# What a nanobody meets on a glucose transporter subunit

The target is the PTS glucose transporter subunit IIA from Clostridium sp.; the sequence shown may be one domain of it.

Target sequence: MFNIFKKKKDLKAICNGKCIPLESVNDDVFSSKMMGDGIAIIPTSTTVVSPAKGKVTMIMEASKHALSILSEDGLELLIHIGLDSVKLNGEGFKLLIKVDEEVNVNTPLIEFDAKLLKENNIDSTIMLIITNDVEIKKACIDEDVIAGESVIVQY

Starting nanobody, numbered straight along the chain: QVQLVESGGGLVQPGGSLRLSCAASGILDIGSRAGWYRQAPGKQRELVARSKYLFSTDYADSVKGRFTISRDNDKSTVYLQMNSLKPEDTAVYYCNIEQYDYAERKWITSWGQGTQVTVSS

Predicted starting complex, target first:
């Protein structure tokens, strides 16, 4: 069998912004990697998109700030918008997707109101976490990225 | 700290089933950790099941395959489905939640009051 169908093992940017190491996030829950390894983005856009082809497996329906995706490669991905943003009780977030829907790279997932977050002193840093046992080979650090285009994680 | 209220305990015959619920007073973010413990008379409290975020779970060997922990994030509720119950499962069952307190910048643990489960023929 030819290896011409070999799939790249990468994740695309979930928003426009600047990639930073997960360890640099000012939130011990994420920076300690207790939920897994990953990357964070300081956003410059307000539409969060899927980093991979897969299916949405969980959404925080009331607070609307986080969801999970099972990728085609078997990665369990958690996307969490903002630090301590659960306390907004869904204000400033709009779900664009439903549980069990199939997604592709760049499929819109959640829209957030950056002004409202800022007014409530909520840091809008967005985390992308691999919650299952998959090793990250390379992650984007201190680079500007474009949603759905830039590679942010290679695994 | 969140307030935790367990329910769903009771008297059941061997082989029966119960579903325990633990309702939290506020929304539990994904990073919070939930668990069920039990204490039989004259024994130490022991771990039954623990859920760390989405899919990471631990079970005591004595309950594997019979008990299932789950959570409903929208209702801030943690469940313990208990099947194929045995007399040795008789105990007071306690729910706990470990969560990060951003004001004090430390992990805190909250416990419920407990709910009695009695398995008797």
């Amino acid at each position: 069998m030819f290896n011409i169908f070999k799939k790249k093992k990468d994740l695309k940017a979930i928003c426009n912004g600047k990639c930073i190491p997960l360890e640099s996030v000012n939130d011990d829950v994420f920076s300690s990697k207790m939920m897994g390894d990953g990357i964070a983005i300081i956003p410059t856009s307000t539409t969060v998109v899927s980093p991979a082809k897969g299916k949405v497996t969980m959404i925080m329906e009331a607070s609307k700030h986080a969801l999970s995706i099972l990728s085609e490669d078997g990665l369990e991905l958690l996307i969490h918008i903002g630090l301590d943003s659960v306390k907004l009780n869904g204000e400033g977030f709009k779900l664009l997707i439903k549980v069990d829907e199939e997604v592709n790279v760049n499929t819109p997932l959640i829209e957030f109101d950056a002004k409202l977050l800022k007014e409530n002193n909520i840091d809008s840093t967005i985390m992308l976490i691999i919650t299952n046992d998959v090793e990250i080979k390379k992650a984007c650090i201190d680079e500007d990225v474009i949603a759905g285009e830039s590679v942010i994680v290679q695994y | 700290q969140v307030q935790l209220v367990e329910s769903g305990g009771g008297l059941v015959q061997p082989g029966g089933s119960l579903r325990l619920s633990c309702a939290a007073s506020g929304i539990l973010d994904i990073g919070s950790r939930a668990g069920w413990y039990r204490q039989a008379p004259g024994k130490q409290r022991e771990l039954v099941a623990r859920s760390k975020y989405l899919f990471s779970t631990d079970y005591a060997d004595s309950v594997k395959g019979r008990f299932t922990i789950s959570r409903d994030n929208d209702k801030s509720t943690v469940y313990l489905q208990m099947n194929s119950l045995k007399p040795e499962d008789t105990a007071v069952y306690y729910c706990n939640i470990e969560q990060y307190d951003y004001a004090e910048r430390k992990w805190i643990t909250s416990w419920g009051q407990g709910t009695q489960v009695t398995v008797s023929s």

Every structure and every outcome below is computed, not measured, and any of them could be mistaken.

## The first loop: Ile27, Asp29 and Ile30

Q: Ile30 sits in the binder's first loop (CDR1), where its greasy side chain packs against the target's Met58, Met60 and Leu78. The edit is Ile30Phe, which keeps the residue hydrophobic but makes it larger and aromatic. Does this patch of the target have room for a ring?

A: Predicted affinity decreases sharply, and the starting design stays the reference. The model no longer settles on a trustworthy placement of the binder, so there are no new contacts to read. Phenylalanine is no less greasy than isoleucine, so its extra bulk is the likelier problem.

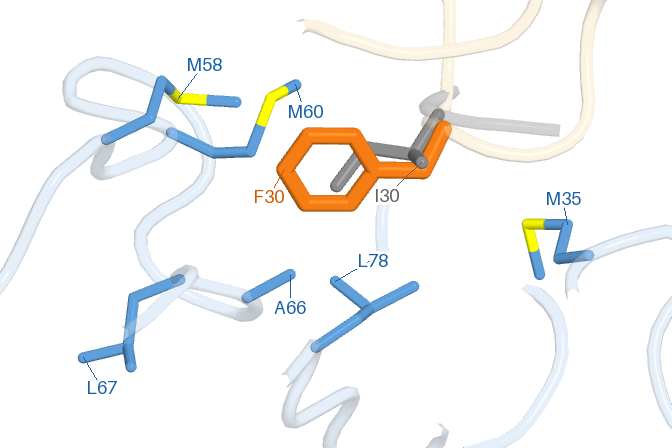
Ile30Phe in close-up, with the old side chain gray, the new one orange and the target's residues blue, among them Met58, Met60 and Leu78. The close-ups each come from a single predicted structure, whose polar contacts are dashed; a bond that most other predictions lack is treated as absent in the text.

Q: Ile27, near the start of the same loop, packs on the target's Val86. The edit is Ile27Tyr, trading a compact aliphatic side chain for a long aromatic one that carries a hydroxyl. What does Val86 make of it?

A: Predicted binding is weaker, and the reference is unchanged. The variant has no reliably modelled pose, so the fate of the Val86 contact is unknown. A larger, more polar side chain may simply suit a small greasy neighbor less well.

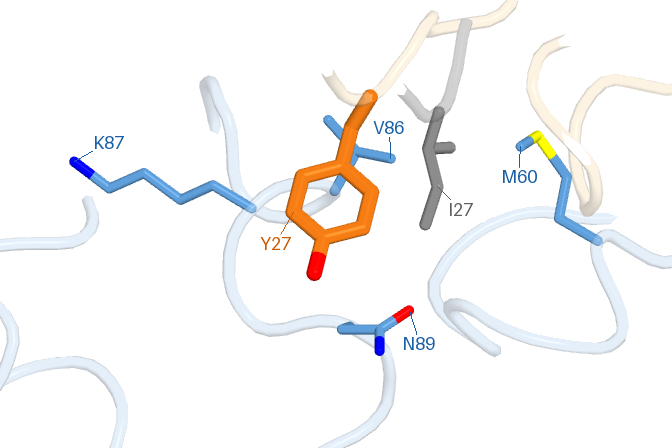
Ile27Tyr in close-up, with the target's Met60, Val86, Lys87 and Asn89.

Q: Asp29 lies between those two positions. It hydrogen-bonds to the target's His65 and His80 and also packs on Val86. The edit is Asp29Asn, nearly the same in size but without the negative charge. How much rides on that charge?

A: Here, predicted affinity is about level with the reference, which stays as it was. Yet the contacts do change: Asn29 keeps no lasting hold on the target, and both histidine bonds go. Nearby, Ile30 leaves Met58 and Met60 for Met35 and His80, Phe55 gains Ser68, and Tyr102 loses Asp84. Perhaps the shifted contacts make up for the lost ones, though the model doesn't prove it.

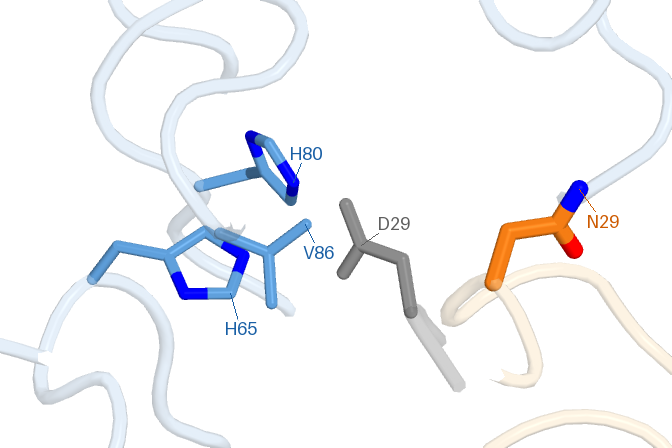
Asp29Asn in close-up, with the target's His65, His80 and Val86.

Q: Back to Ile27 and its contact with Val86. This time the edit is Ile27Val, which keeps the branched, greasy character and removes a single carbon. Is such a small trim noticed?

A: It is: a predicted loss, and the reference carries on without the edit. Again no dependable pose emerges. Valine is as hydrophobic in kind as isoleucine but shorter, so it may fill the space beside Val86 less completely. With tyrosine also predicted to be worse, isoleucine's size and greasiness together seem to fit here.

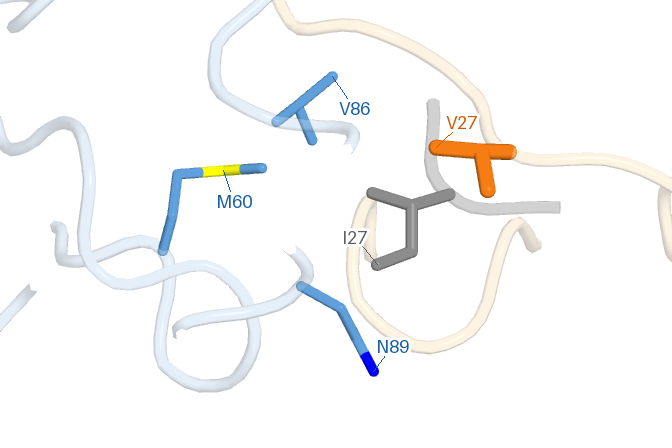
Ile27Val in close-up, with the target's Met60, Val86 and Asn89.

## The second loop and its neighbor Arg33

Q: Lys52 belongs to the second loop (CDR2) and makes no lasting contact with the target. The edit is Lys52Arg, which keeps the positive charge on a bulkier, flatter end group. Can an idle position be put to work?

A: Predicted binding is stronger, and Lys52Arg is carried forward in a new reference. Arg52 now packs on the target's Met34. Elsewhere Ile27 adds Ser63 and Ile30 adds Met35, while Arg105 gives up its salt bridge with the target's Asp28. Arginine's larger end group probably offers more surface to Met34 than lysine's does.

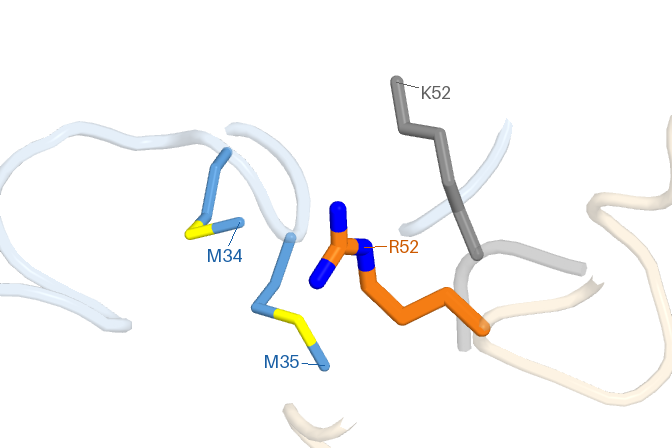
Lys52Arg in close-up, with the target's Met34 and Met35.

Q: Next to it stands Tyr53, which in this reference only brushes the target's Met35. The edit is Tyr53Phe, removing one hydroxyl and leaving the ring. Does a residue with so little contact matter?

A: Predicted affinity decreases, and the reference keeps its tyrosine. Phe53 has no stable contact of its own. Arg105 regains its salt bridge with Asp28, but Ile27 loses Ser63 and Asn89, and Asp29 loses its hydrogen bond to His80. Those distant losses fit a weaker prediction, but how one hydroxyl would cause them isn't clear from the contacts.

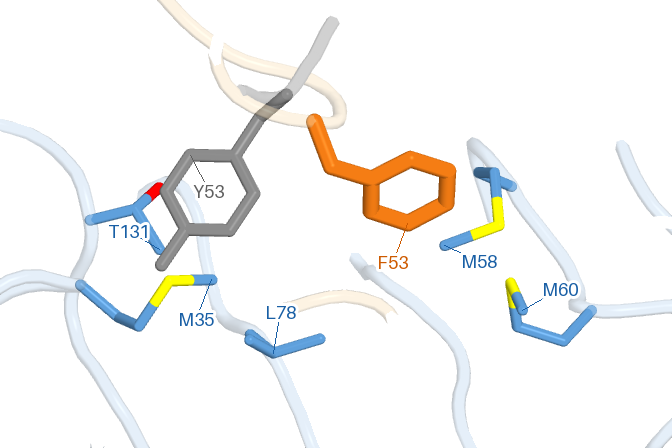
Tyr53Phe in close-up, with the target's Met35, Met58, Met60, Leu78 and Thr131.

Q: Arg33, at the end of the first loop, has no steady contact with the target. The edit is Arg33Tyr, replacing a positive charge with a neutral aromatic ring. Would a ring find something to hold?

A: It finds something, yet predicted binding is weaker and the edit is dropped. Tyr33 packs on the target's Met34, and Arg52 gains a hydrogen bond to the backbone of that same methionine. Meanwhile Tyr100 loses its hydrogen bond to Asp28. Giving up a positive charge near an acidic stretch of the target may cost more than the new packing returns.

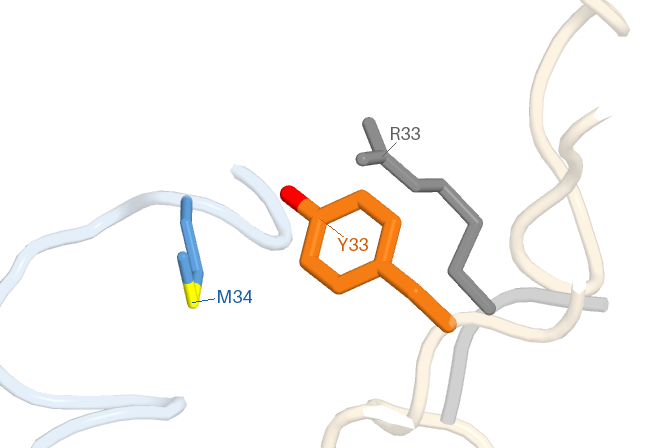
Arg33Tyr in close-up, with the target's Met34.

Q: Tyr53 again, still grazing Met35. Now the edit is Tyr53Gly, which removes the whole side chain rather than just its hydroxyl. Is the ring itself doing anything?

A: A large predicted loss follows, and the reference stands. Gly53 holds nothing on the target. Arg33 picks up Met34, but Ile27 loses Ser63 and Ile30 loses Met60. Glycine offers no side chain to pack and makes the backbone more flexible, so the ring may help to keep the loops in place even where its own contact is faint.

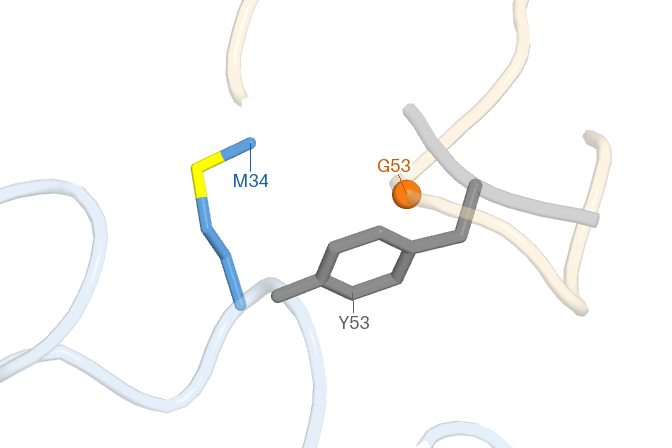
Tyr53Gly in close-up, with the old binder laid onto the new pose and the target's Met34 shown.

## The third loop: Tyr100 and Tyr102

Q: Tyr100 sits in the third loop (CDR3). It hydrogen-bonds to the target's Asp28 and packs on both Asp28 and Val29. The edit is Tyr100Val, small and purely greasy. Which side of tyrosine's double character counts, the polar or the hydrophobic?

A: The variant suffers a steep drop in predicted affinity, and Tyr100 remains in the reference. The model offers no pose firm enough to interpret. Valine could still suit Val29, but its side chain can neither hydrogen-bond to Asp28 nor supply a ring, which is a plausible reason for the loss.

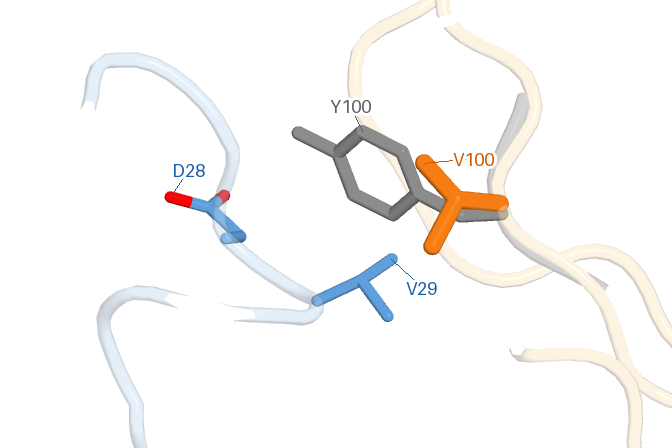
Tyr100Val in close-up, with the variant laid onto the earlier design's pose beside the target's Asp28 and Val29.

Q: Two places along, Tyr102 looks similar on paper: it hydrogen-bonds to the target's Asp27 and packs on Asp27 and Asp84. The edit is Tyr102Leu, which gives up both ring and hydroxyl. Should we expect the same answer as at Tyr100?

A: No: predicted affinity increases, and Tyr102Leu joins Lys52Arg in the new reference. Leu102 still packs on Asp27 and Asp84 and adds Leu83. Nearby, Leu54 reaches Leu78, and Arg105 hydrogen-bonds to the backbone of Asn26. A greasy side chain meeting Leu83 is a likely part of the gain, enough to outweigh the lost hydrogen bond.

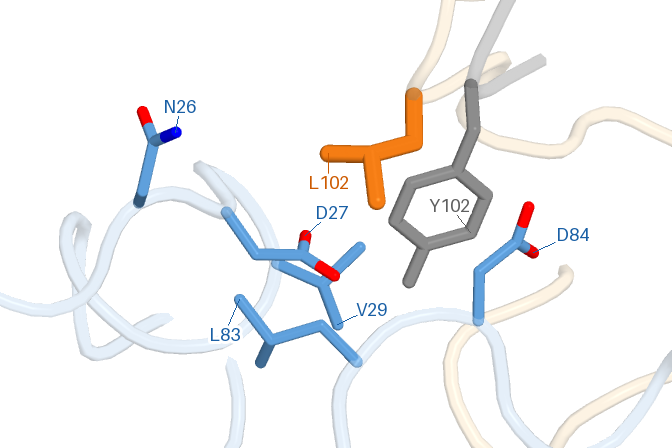
Tyr102Leu in close-up, with the target's Asn26, Asp27, Val29, Leu83 and Asp84.

## Two rings: Phe55 and Tyr100

Q: Phe55, in the second loop, packs on the target's Met35 in this reference. The edit is Phe55Leu, still hydrophobic but smaller and without a ring. Leucine has just served well at position 102; does it serve here?

A: Predicted binding is far weaker, and Phe55 stays. No credible pose comes with the variant, so its contacts remain unknown. Leucine keeps the greasiness, so what is missing is the broad aromatic face, which may be what Met35 favors.

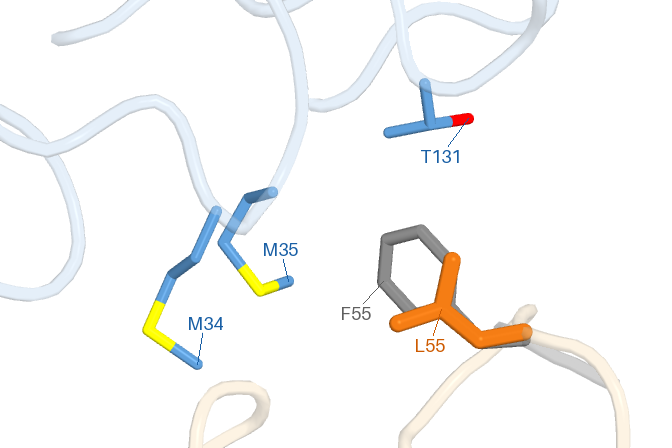
Phe55Leu in close-up, with the variant laid onto the earlier design's pose beside the target's Met34, Met35 and Thr131.

Q: Tyr100 now packs on the target's Asp27, Asp28 and Val29. The edit is Tyr100Ile, greasy like valine but larger. Was valine merely too small?

A: Apparently not, since this too is a large predicted loss, and the reference is unchanged. Once more the modelled placement is too uncertain to read. Neither aliphatic residue brings tyrosine's polar ring, and beside two aspartates that shared lack is the simplest explanation.

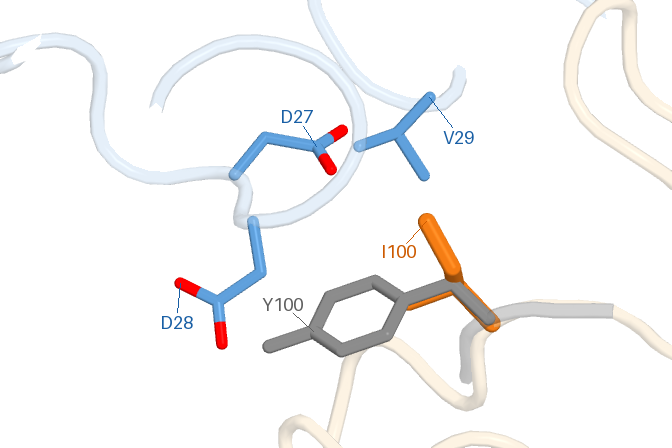
Tyr100Ile in close-up, with the variant laid onto the earlier design's pose beside the target's Asp27, Asp28 and Val29.

## The first loop beside the histidines and methionines

Q: Asp29 hydrogen-bonds to the target's His65 and His80 and packs on His80 and Val86. The edit Asp29Asn returns, but the reference around it now carries Arg52 and Leu102. Does the earlier answer still hold?

A: It does not. Where the first attempt was roughly neutral, this one brings a large predicted loss, and Asp29 is kept. The binder's position can't be modelled with confidence. Losing the negative charge beside two histidines may weaken the interface, but the contacts don't show why the cost appears only in this setting.

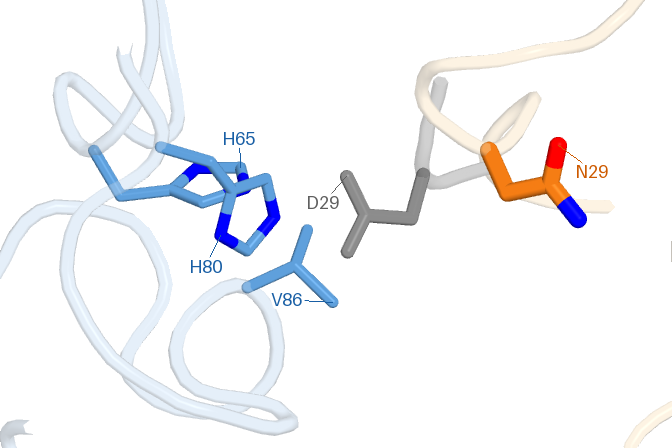
Asp29Asn in close-up on the later reference, with the target's His65, His80 and Val86.

Q: With the same histidine bonds at stake, the edit is now Asp29Trp, a large aromatic residue in place of a small acidic one. Might a ring do well beside histidines?

A: The prediction says otherwise: affinity falls heavily, and the reference holds. There is no trusted pose to inspect. Tryptophan has no negative charge and is far bulkier than aspartate, and either difference could be to blame.

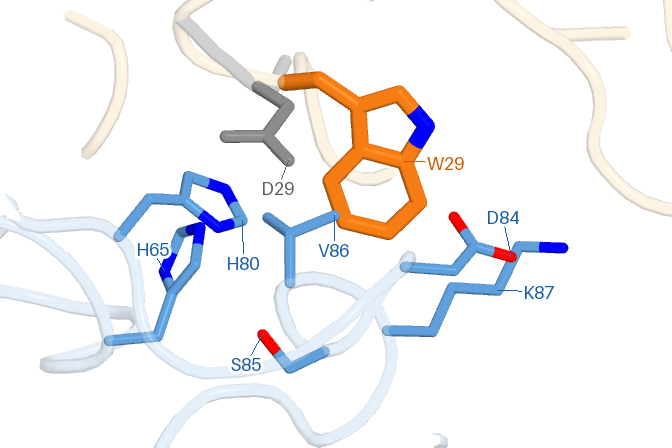
Asp29Trp in close-up, with the variant laid onto the earlier design's pose beside the target's His65, His80 and Val86.

Q: Gly31, close by, lightly touches the target's Val29, Met34 and Met35. The edit is Gly31Trp, from no side chain to the largest one. Is there empty space to fill?

A: Seemingly not, for predicted binding is much weaker and the glycine remains. The model fails to place this variant convincingly. Gly31 already lies against the target, so a bulky side chain there probably crowds the interface.

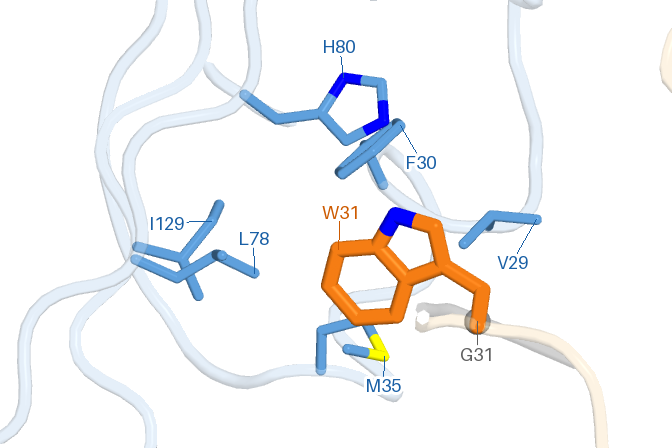
Gly31Trp in close-up, with the variant laid onto the earlier design's pose beside the target's Val29, Met35, Leu78 and His80.

Q: Ile30 now packs on the target's Met35, Met60 and Leu78. The edit is Ile30Val, one carbon smaller. At position 27 the same trim was a loss; what happens here?

A: Here it is a predicted gain, and Ile30Val is carried forward with Lys52Arg and Tyr102Leu. Val30 touches the same three residues, so the contact list doesn't explain the improvement. A slightly tight fit, eased by the smaller side chain, would agree with the poor showing of phenylalanine, but that is only an inference.

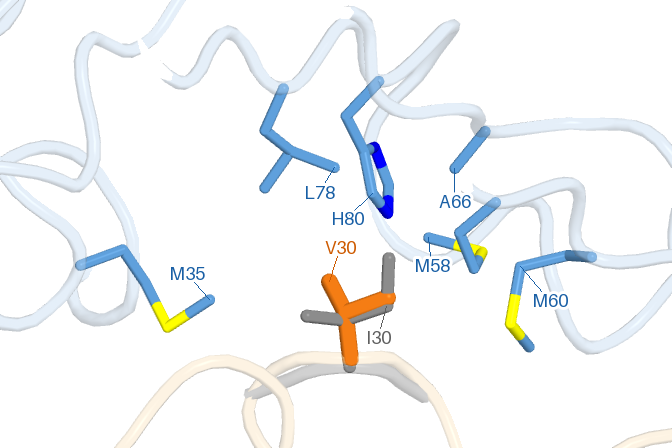
Ile30Val in close-up, with the target's Met35, Met58, Met60 and Leu78.

## The second loop beside Met58 and Met60

Q: Tyr53 now packs on the target's Met58. The edit is Tyr53Phe once more, on a reference that has since gained Leu102 and Val30. Is the hydroxyl still missed?

A: This time predicted affinity is essentially unchanged, and the reference keeps Tyr53. Phe53 packs on Met58 and adds Met60. The ring without its hydroxyl is still able to lie against greasy methionines, which may be why little is lost.

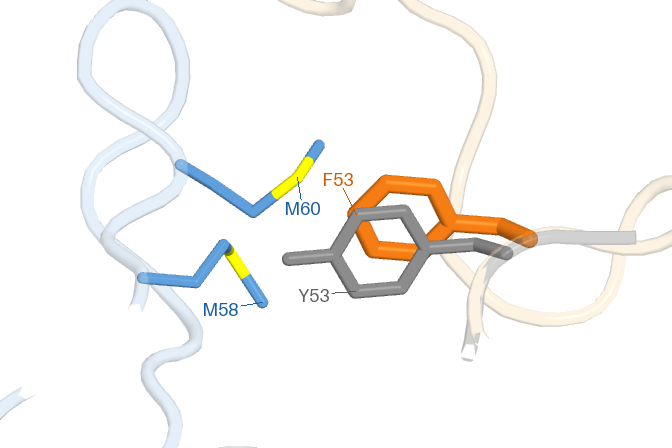
Tyr53Phe in close-up on the later reference, with the target's Met58 and Met60.

## The whole interface

The best design is therefore the reference carrying Lys52Arg, Tyr102Leu and Ile30Val. Its predicted binding is far stronger than the starting nanobody's, and its interface is modelled with moderate confidence.

Final nanobody: QVQLVESGGGLVQPGGSLRLSCAASGILDVGSRAGWYRQAPGKQRELVARSRYLFSTDYADSVKGRFTISRDNDKSTVYLQMNSLKPEDTAVYYCNIEQYDLAERKWITSWGQGTQVTVSS

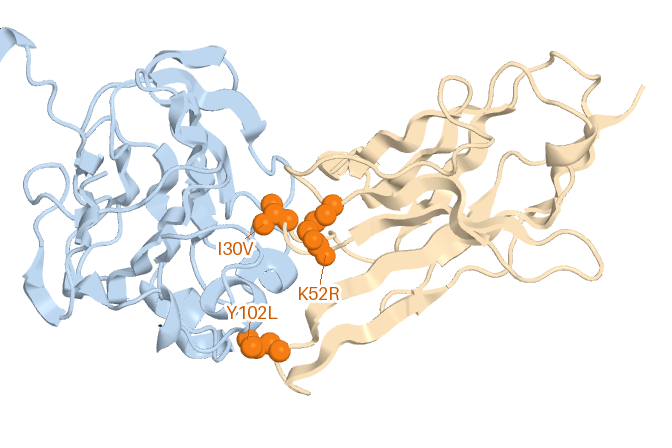
The whole final complex, with the target pale blue, the binder pale orange and the side chains that differ from the start as orange spheres.

## What this target wants from a binder

The predictions favor a binder that matches two kinds of surface. Around the target's Met34, Met35, Met58, Met60 and Leu78, they favor greasy or broad side chains of the right size: valine at 30, phenylalanine at 55, arginine at 52 and an aromatic ring at 53. Tyrosine is the safer choice at 53, since phenylalanine was worse in one setting and neutral in another. Isoleucine is favored at 27, beside Val86, over both a shorter and a larger residue.

Around Asp27 and Asp28, they favor tyrosine at 100, where both aliphatic replacements fail badly. Leucine suits 102, beside Leu83, and arginine is preferred to tyrosine at 33. Aspartate at 29 pairs well with His65 and His80, although its importance depends on the rest of the design.

What should be avoided? Bulk at 30 and 31, loss of the ring at 53 or 55, and, in the improved design, loss of the charge at 29. Trp107, Arg105, Asp74, Asn73 and Leu54 also touch the target in the final model, but no edit tests them, so their importance remains open.